# Side-chain swaps in a minibinder for a YchJ-like protein

The surface covered by this binder was built mainly from strands and neighbouring helices, with aromatic and aliphatic side chains set among charged ones. It belonged to the target, a YchJ-like middle NTF2-like domain-containing protein from Myxococcota. All structures and binding outcomes described here came from computation, and none was measured.

Target sequence: MAKGSRAKTCPCGSGEIYRACCAPFHAGAEPETLTALVRSRFAAFAMGDGAYLYRTTHPAHPLRARPKGAVVRELSSAKQRLRYRDLTVHAEQIDGDAGQALFTARVFERGRDVSFSELSDFARVDGGWRYLEGLTVPALDEAPASIEAFLETLE

Starting binder sequence: MKKEEIIEELKKLVEKKGYEEYFEALKKKVRAKLEAAEKGKKLIFSPMDPLYDIMSDIYYEVQEESEQ

Predicted structure:
């Protein structure tokens, strides 16, 4: 398929057509897995979908203390400085209404490589998963064997 | 809105809405990254955190506080 075409390939890196991949979530559906949430948020960053990023950020996140309209506009403009190139989700784990996902993203900030690996924390509220925060390191060369293995590298 | 205006807005909301604990928790996370860097560990700010652009300003403020 055409590289870089949002009309055909989903920016999340799944290889699927956007309309059949992340579009339903951006239109209001709730991702049922943390992998889907991470992919749809990655796609939203790449496309400048600030409304989706706002909706999927936990109410306790400091972002929510600010006027929604201003936050959504700022989130929508991030794609002007950051290019989100690739995403690999390595693992997820869920315990009730709490969950974690481990992934690596290839991202460039005005040509500078700011690619990263992250263990993100999520919580379920209002019928959906919401991003809280992450433990973030420069992109790992090899996928960690598990979330536990990732955490051991941070000791 | 500029990074400095965002941080000032957050401080005002903390004073008015009782978010002091949450703002201090953000500073604690920035301190942990500073301490990790001093030990050669490479924790960084997440390009997928909505506050990515202003975390450097929080970083600066934490450094000023640690001098006290």
């Amino acid at each position: 398929m055409a590289k870089g075409s949002r009309a055909k390939t989903c920016p999340c890196g799944s290889g699927e057509i956007y309309r059949a991949c992340c579009a339903p979530f951006h239109a209001g559906a709730e991702p049922e897995t943390l992998t889907a949430l991470v992919r749809s948020r990655f796609a939203a960053f790449a496309m400048g979908d600030g409304a989706y990023l706002y909706r999927t950020t936990h109410p306790a996140h400091p972002l929510r203390a600010r006027p929604k309209g201003a936050v959504v506009r700022e989130l929508s403009s991030a794609k002007q400085r950051l290019r989100y190139r690739d995403l690999t989700v390595h693992a997820e784990q869920i315990d009730g209404d709490a969950g974690q996902a481990l992934f690596t993203a290839r991202v460039f900030e005005r040509g500078r490589d700011v690619s990263f690996s992250e263990l993100s924390d999520f919580a379920r509220v209002d019928g959906g998963w919401r991003y809280l925060e992450g433990l973030t390191v420069p992109a790992l060369d090899e996928a960690p064997a598990s979330i536990e293995a990732f955490l051991e590298t941070l000791e | 809105m500029k990074k400095e205006e965002i941080i000032e807005e957050l401080k005002k909301l903390v004073e008015k809405k009782g978010y002091e604990e949450y703002f201090e928790a953000l500073k604690k996370k920035v301190r942990a990254k500073l301490e990790a860097a001093e030990k050669g560990k490479k924790l960084i700010f997440s390009p997928m955190d909505p506050l990515y652009d202003i975390m450097s300003d929080i970083y600066y403020e934490v450094q000023e506080e640690s001098e006290q």

The 68-residue binder met the target mainly through its second helix, the following loop and the beginning of its third helix. Each variant was compared with the baseline, the best design up to that point, which was initially the starting sequence. Residues belong to the binder unless identified as the target's.

## Y19N, P47A, M48L and D53R

Y19, in helix 2, lay against target A65, and D53, in helix 3, formed a salt bridge with target R81. In the loop, P47 touched target V114 and F116 and hydrogen-bonded through its backbone to target Y84, while M48 nestled among target R41, F42, F45, F103 and F116.

Predicted affinity decreased, and the variant could not be placed reliably on the target. A branched leucine may have fitted the aromatic cluster poorly, or R53 may have repelled target R81, but the four swaps could not be judged separately.

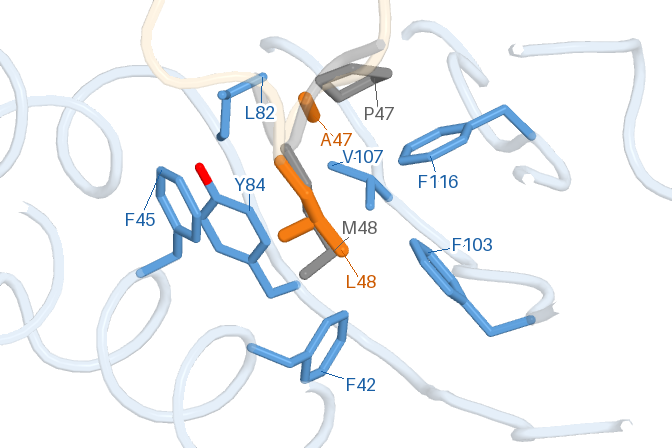
M48L and P47A near target F42, F45, Y84, F103 and F116, with old side chains gray, new ones orange and target residues blue. These views use one predicted model apiece and draw its polar contacts as dashes; only those that persist from model to model count as bonds in the text.

## Y22P and M48Q

Y22, in helix 2, rested on target P62, and M48 occupied the aromatic cluster. By the model, this variant was less likely to bind, and its position was uncertain. Either swap could have been responsible: proline disrupts helices, and glutamine's polar amide is costly to bury among phenylalanines.

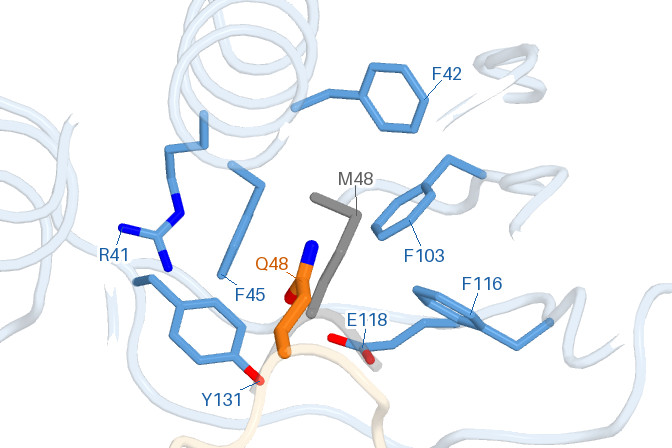
M48Q beside target R41, F42, F45, F103 and F116.

## L13I

L13, in helix 1, touched target R66. Exchanging it for its isomer left predicted affinity essentially unchanged, and the baseline stayed. I13 had no consistent contact with the target, which suggested that the original one contributed little.

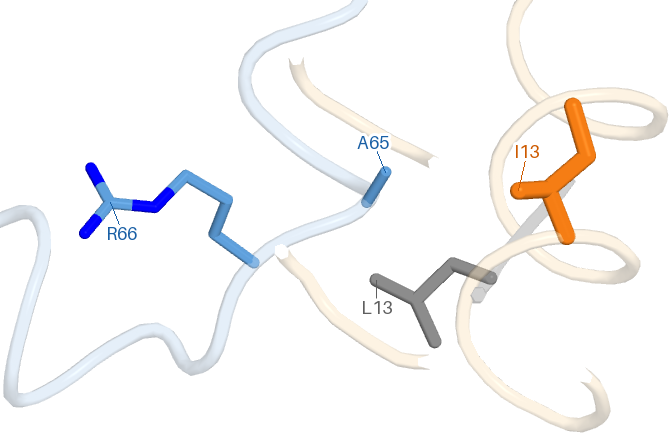
L13I with target A65 and R66.

## K39R and I44V

K39, in helix 2, had no lasting target contact. I44, in the loop, made a backbone-to-backbone hydrogen bond with target T136 and lay along target T136, V137 and P138.

The pair was predicted to boost binding greatly and became the baseline. V44 kept the same contacts, and R39 brushed target L154. Elsewhere, E21 reached target A65, and Y22 met target L63 and hydrogen-bonded to its backbone. Valine is smaller than isoleucine but equally suited to an extended backbone, so it may have let the binder settle better, although arginine could also have contributed.

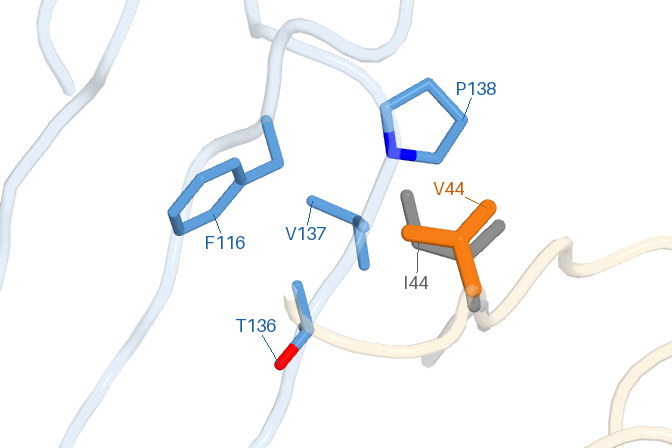
I44V alongside target T136, V137 and P138.

## D49G

The loop residue D49 hydrogen-bonded to target H61 and Y131 and lay against the tyrosine. With glycine there, predicted affinity fell steeply, and no dependable complex emerged. The swap removed the carboxylate that accepted those bonds and probably loosened the loop as well.

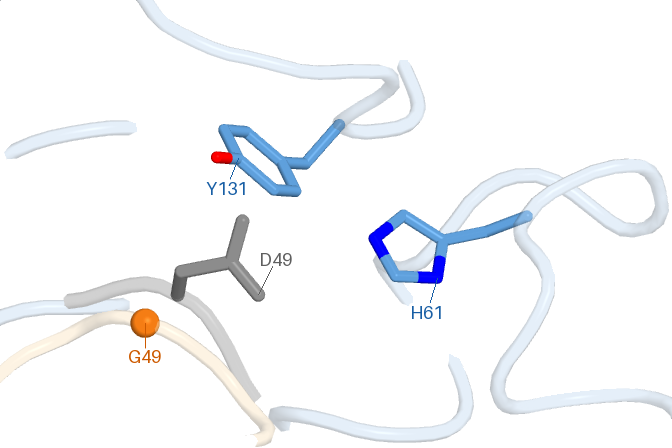
D49G with target H61 and Y131.

## L43K

L43, also in the loop, leaned on target L135. Lysine was predicted to diminish binding sharply, leaving the binder without a well-defined position. A charged, flexible side chain was presumably a poor replacement in a contact between two leucines.

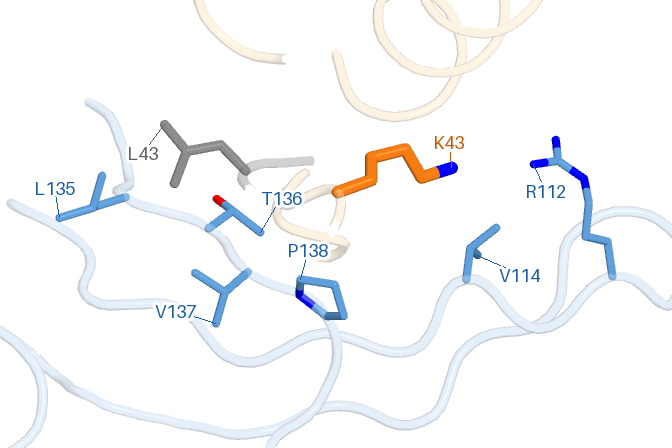
L43K, overlaid on the baseline's pose, near target L135, T136, V137 and P138.

## D49V

Valine was next to replace D49, the partner of target H61 and Y131. This variant was far less likely to bind, by the model, and again lacked a reliable placement. Glycine and valine differ widely in flexibility, but neither offers a side-chain hydrogen bond, so the lost polar contacts were the simplest explanation for both results.

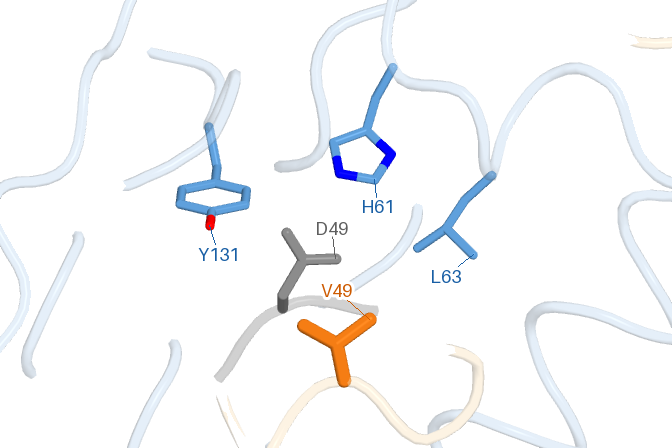
D49V among target H61, L63 and Y131.

## D53L

In the baseline, D53 touched target A78 in addition to its salt bridge with target R81. Predicted affinity increased with leucine, and the swap was carried forward.

L53 lay against target E74, A78 and R81, with a backbone hydrogen bond to the arginine. The backbone of G18 also gained a bond to target R66. Long charged side chains have nonpolar stems, and covering these together with an alanine was probably worth more than the salt bridge.

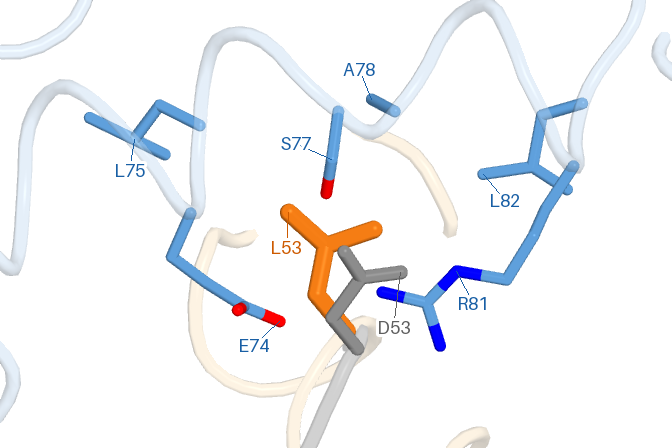
D53L facing target E74, A78, R81 and L82.

## K42Q, L43Y, V44I and I54S

In the loop, K42 touched target P138, L43 touched target L135, and V44 ran along target T136 to P138. I54, in helix 3, rested against target E74.

Together the swaps were predicted to diminish binding greatly. The new loop residues kept the same partners, and S54 hydrogen-bonded to target E74. However, G18 and E21 lost polar links to target R66, and K41 lost its bond to the backbone of target T153. Bulkier residues at 43 and 44 may have shifted the binder, though no swap was isolated.

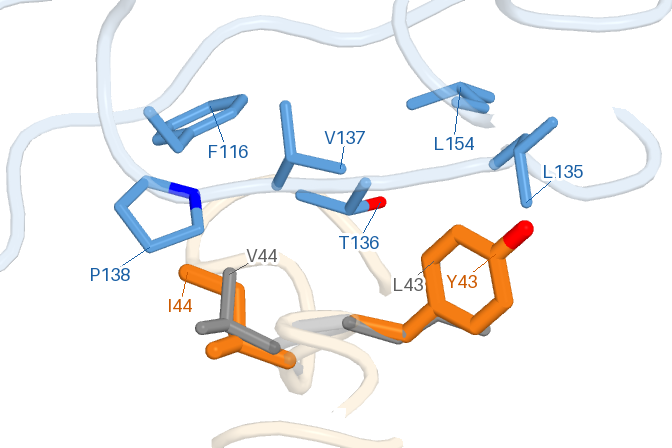
V44I and L43Y near target L135, T136, V137, P138 and L154.

## V14S, K29Q, Y60K and E65I

K29, in helix 2, grazed target E133 and G134. V14 in helix 1, and Y60 and E65 in helix 3, had no regular contact. Predicted affinity stayed about level, so the baseline was retained.

Of the new residues, only K60 reached the target, just skimming its R112. New hydrogen bonds joined Y19 to target R66 and E74, and R39 to the backbone of target L154. These may have been offset by the loss of links from G18 and E21 to target R66 and from D49 to target Y131.

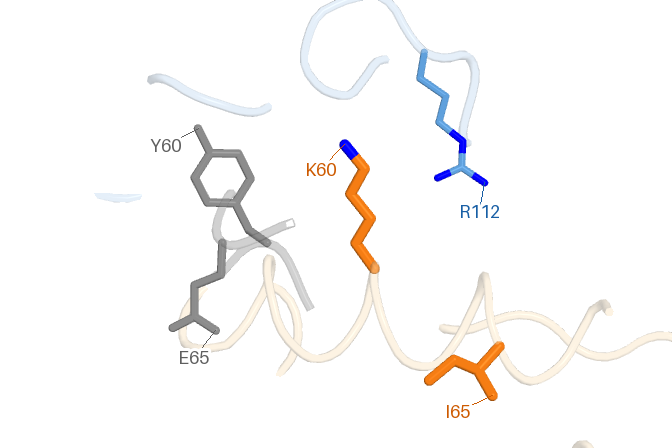
Y60K and E65I with target R112, the old binder superposed on the new pose.

## V14S, M55Y, Y60K and E65I

Three of those swaps returned, now with M55Y in helix 3. None of the four original residues consistently touched the target. By the model, this variant was more likely to bind, and it became the baseline.

Y55 lightly touched target P62, while the other three remained clear. R39 bonded to the backbone of target L154, and D49 no longer lay against target Y131. Comparison with the previous variant pointed to gaining Y55, keeping K29, or both, but such small contact changes did not explain the gain well.

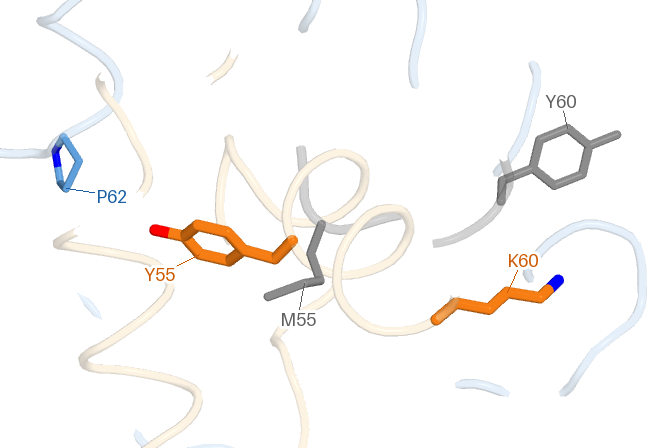
Y60K and M55Y with target P62, the old binder superposed on the new pose.

## Y22W, D49E, L51H and Y52F

Y22 spread across target P62, L63, A65 and R66, and the loop residue L51 covered target H61, P62 and L63. D49 hydrogen-bonded to target H61. Y52, in helix 3, touched target L82 and hydrogen-bonded to target E109.

Predicted affinity decreased sharply. E49 bonded to both target H61 and Y131, but W22 and F52 lost consistent contact, and H51 kept only target P62. G18, Y19 and E21 also lost contacts with target R66. Tryptophan may have been too large, histidine too polar, or the Y52 hydroxyl necessary; the variant could not distinguish these possibilities.

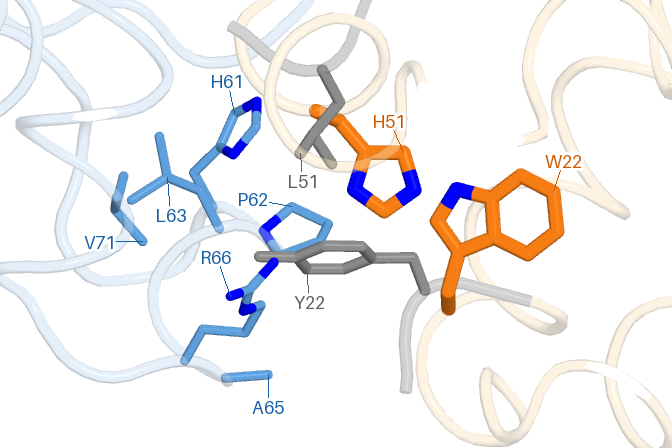
Y22W and L51H around target H61, P62, L63, A65 and R66.

## R39K, V44I, Y55F and Q63L

R39 bonded to the backbone of target L154, V44 paired with target T136, and Y55 brushed target P62. Q63, in helix 3, stood clear. The model made this variant much less likely to bind.

I44 kept valine's contacts, but K39, F55 and L63 made no persistent ones, and L53 lost its packing against target R81 and L82. Reversing both K39R and I44V fitted the earlier gain from that pair, without showing which mattered or excluding the other two swaps.

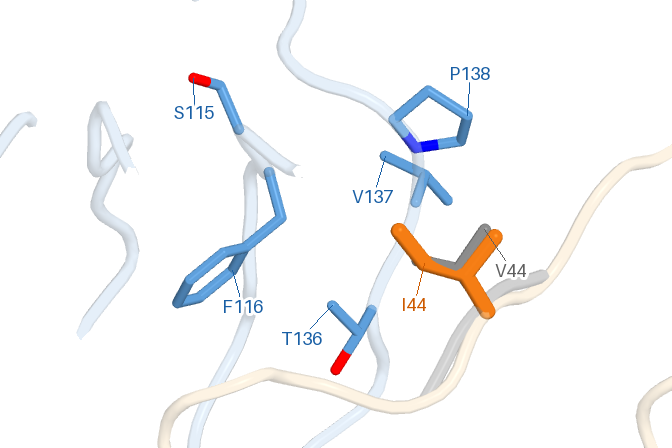
V44I beside target F116, T136, V137 and P138.

## Y19F and A25G

In helix 2, Y19 lay against target R66 and A25 against target P62. The two swaps were predicted to diminish binding substantially. Neither new residue held a contact, G18 lost its bond to target R66, and E21 lost packing against target A65 and R66. Although K60 gained a salt bridge with target E109, helix 2 appeared to have loosened its grip.

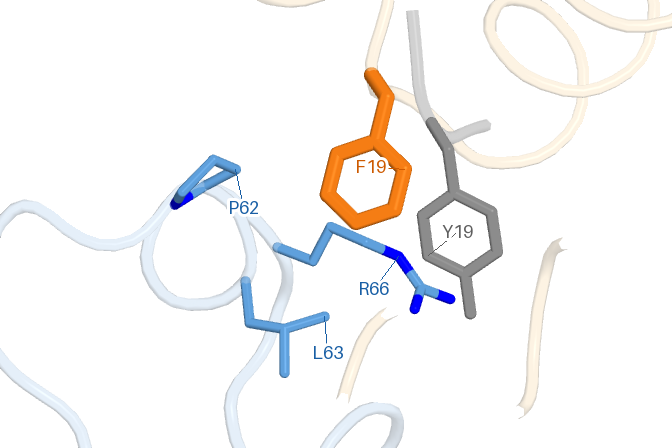
Y19F near target P62, L63 and R66, the old binder superposed on the new pose.

## Y19F

Made alone, this swap removed just the hydroxyl from the ring that met target R66. Predicted affinity decreased, though less than with A25G included. F19 lost the contact, and E21 again lost packing against target A65 and R66.

The hydroxyl may have helped to position the ring near charged target residues, although it had no hydrogen bond to the target in the baseline. The larger fall with A25G suggested that alanine mattered too, through its methyl contact or its preference for helices.

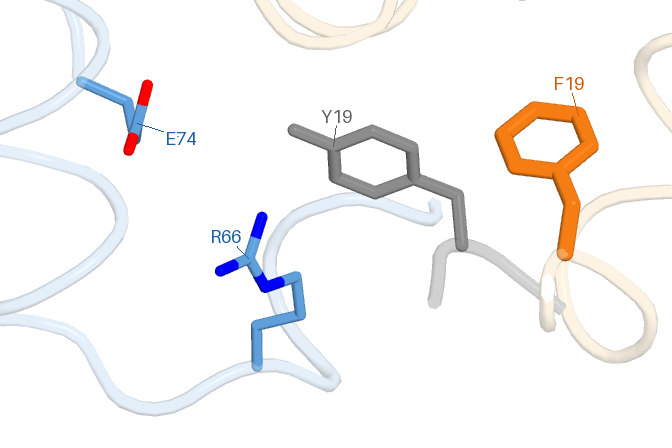
Y19F with target R66 and E74.

## K42V

K42 rested on target P138 from the loop. With valine in its place, the binder was far less likely to bind, by the model. V42 touched target L135 instead, while R39 lost its bond to target L154, and G18 and E21 lost their polar links to target R66. The short, branched side chain may have altered the loop's fit enough to disturb distant contacts.

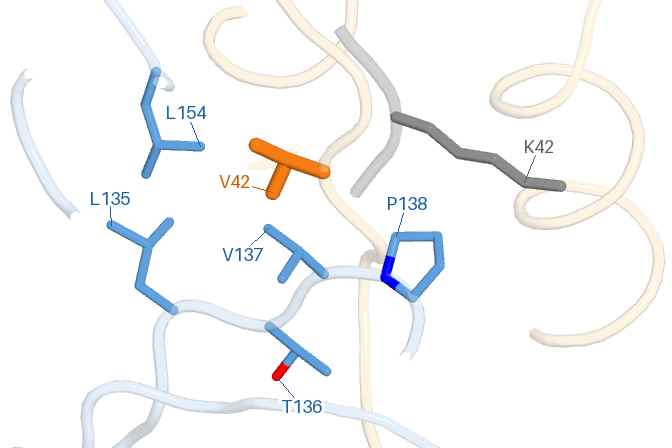
K42V near target L135, P138 and L154.

## K17R

K17, in helix 1, had no sustained target contact. Arginine preserved the charge but was predicted to diminish binding. R17 also stayed clear of the target. Elsewhere, K28 gained a salt bridge with target E133, while P47, P50 and L53 lost contact with target V107, H61 and R81, respectively. These scattered changes offered no clear cause.

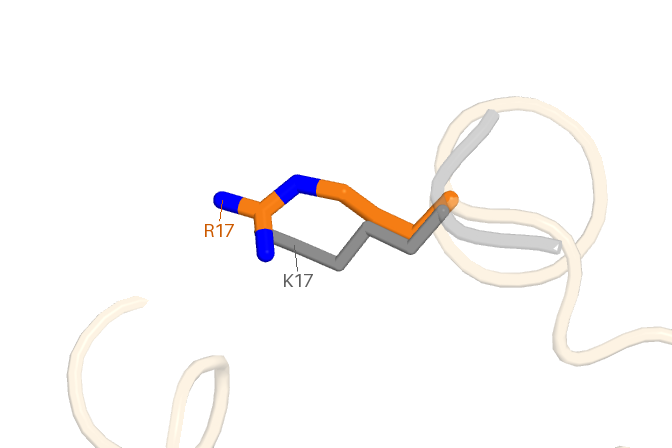
K17R, with no target residue close enough to be drawn.

## F45H, S46A, L53M and D57N

In the loop, F45 grazed target T136, while S46 touched it and hydrogen-bonded to target E118. In helix 3, L53 covered target A78, R81 and L82, and D57 formed a salt bridge with target R81, close to the like-charged target E109.

Predicted affinity dropped heavily, and the binder's placement became uncertain. Losing the serine hydroxyl and the aspartate charge were plausible causes, but neither was tested alone.

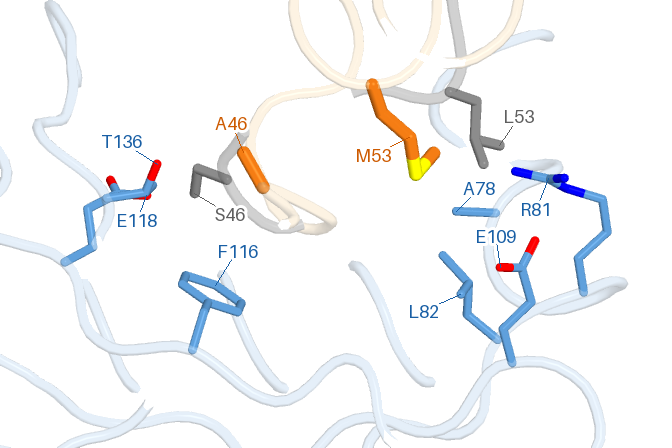
L53M and S46A with target A78, R81, L82, T136 and E118.

## What the target wants from a binder

The best design carried V14S, K39R, I44V, D53L, M55Y, Y60K and E65I. Its interface was modelled with confidence, and its predicted affinity was far above that of the start.

Final binder sequence: MKKEEIIEELKKLSEKKGYEEYFEALKKKVRAKLEAAERGKKLVFSPMDPLYLIYSDIYKEVQEISEQ

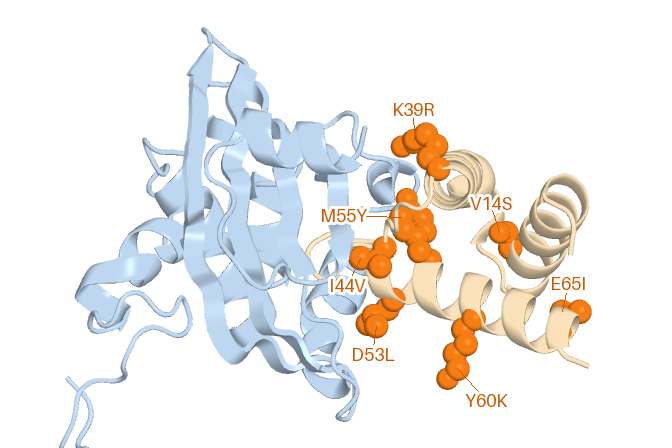
The final complex, with the target pale blue, the binder pale orange and side chains that differ from the start as orange spheres.

The predictions favored an interface centred on the loop. Single swaps supported a long side chain, lysine, at 42 by target P138, a nonpolar leucine at 43 by target L135, and a hydrogen-bond acceptor, aspartate, at 49 by target H61. The best design also set V44 backbone-to-backbone with target T136, S46 against target E118, P47 by target Y84, M48 in the phenylalanine cluster, and P50 and L51 over target H61 and L63. Most of these were changed only in groups, and P50 never, so their individual requirements remained uncertain.

On the flanks, the model preferred leucine to aspartate at 53, against target A78 and R81, and tyrosine to phenylalanine at 19, against target R66. Less direct evidence favored Y22 and A25 over target P62, Y52 bonded to target E109, and R39 together with V44.

The predictions argued against stripping polarity from 49, charging 43, placing valine at 42 or loosening helix 2. They also argued against assuming that a conservative swap is harmless, since even Y19F and K17R lowered predicted affinity.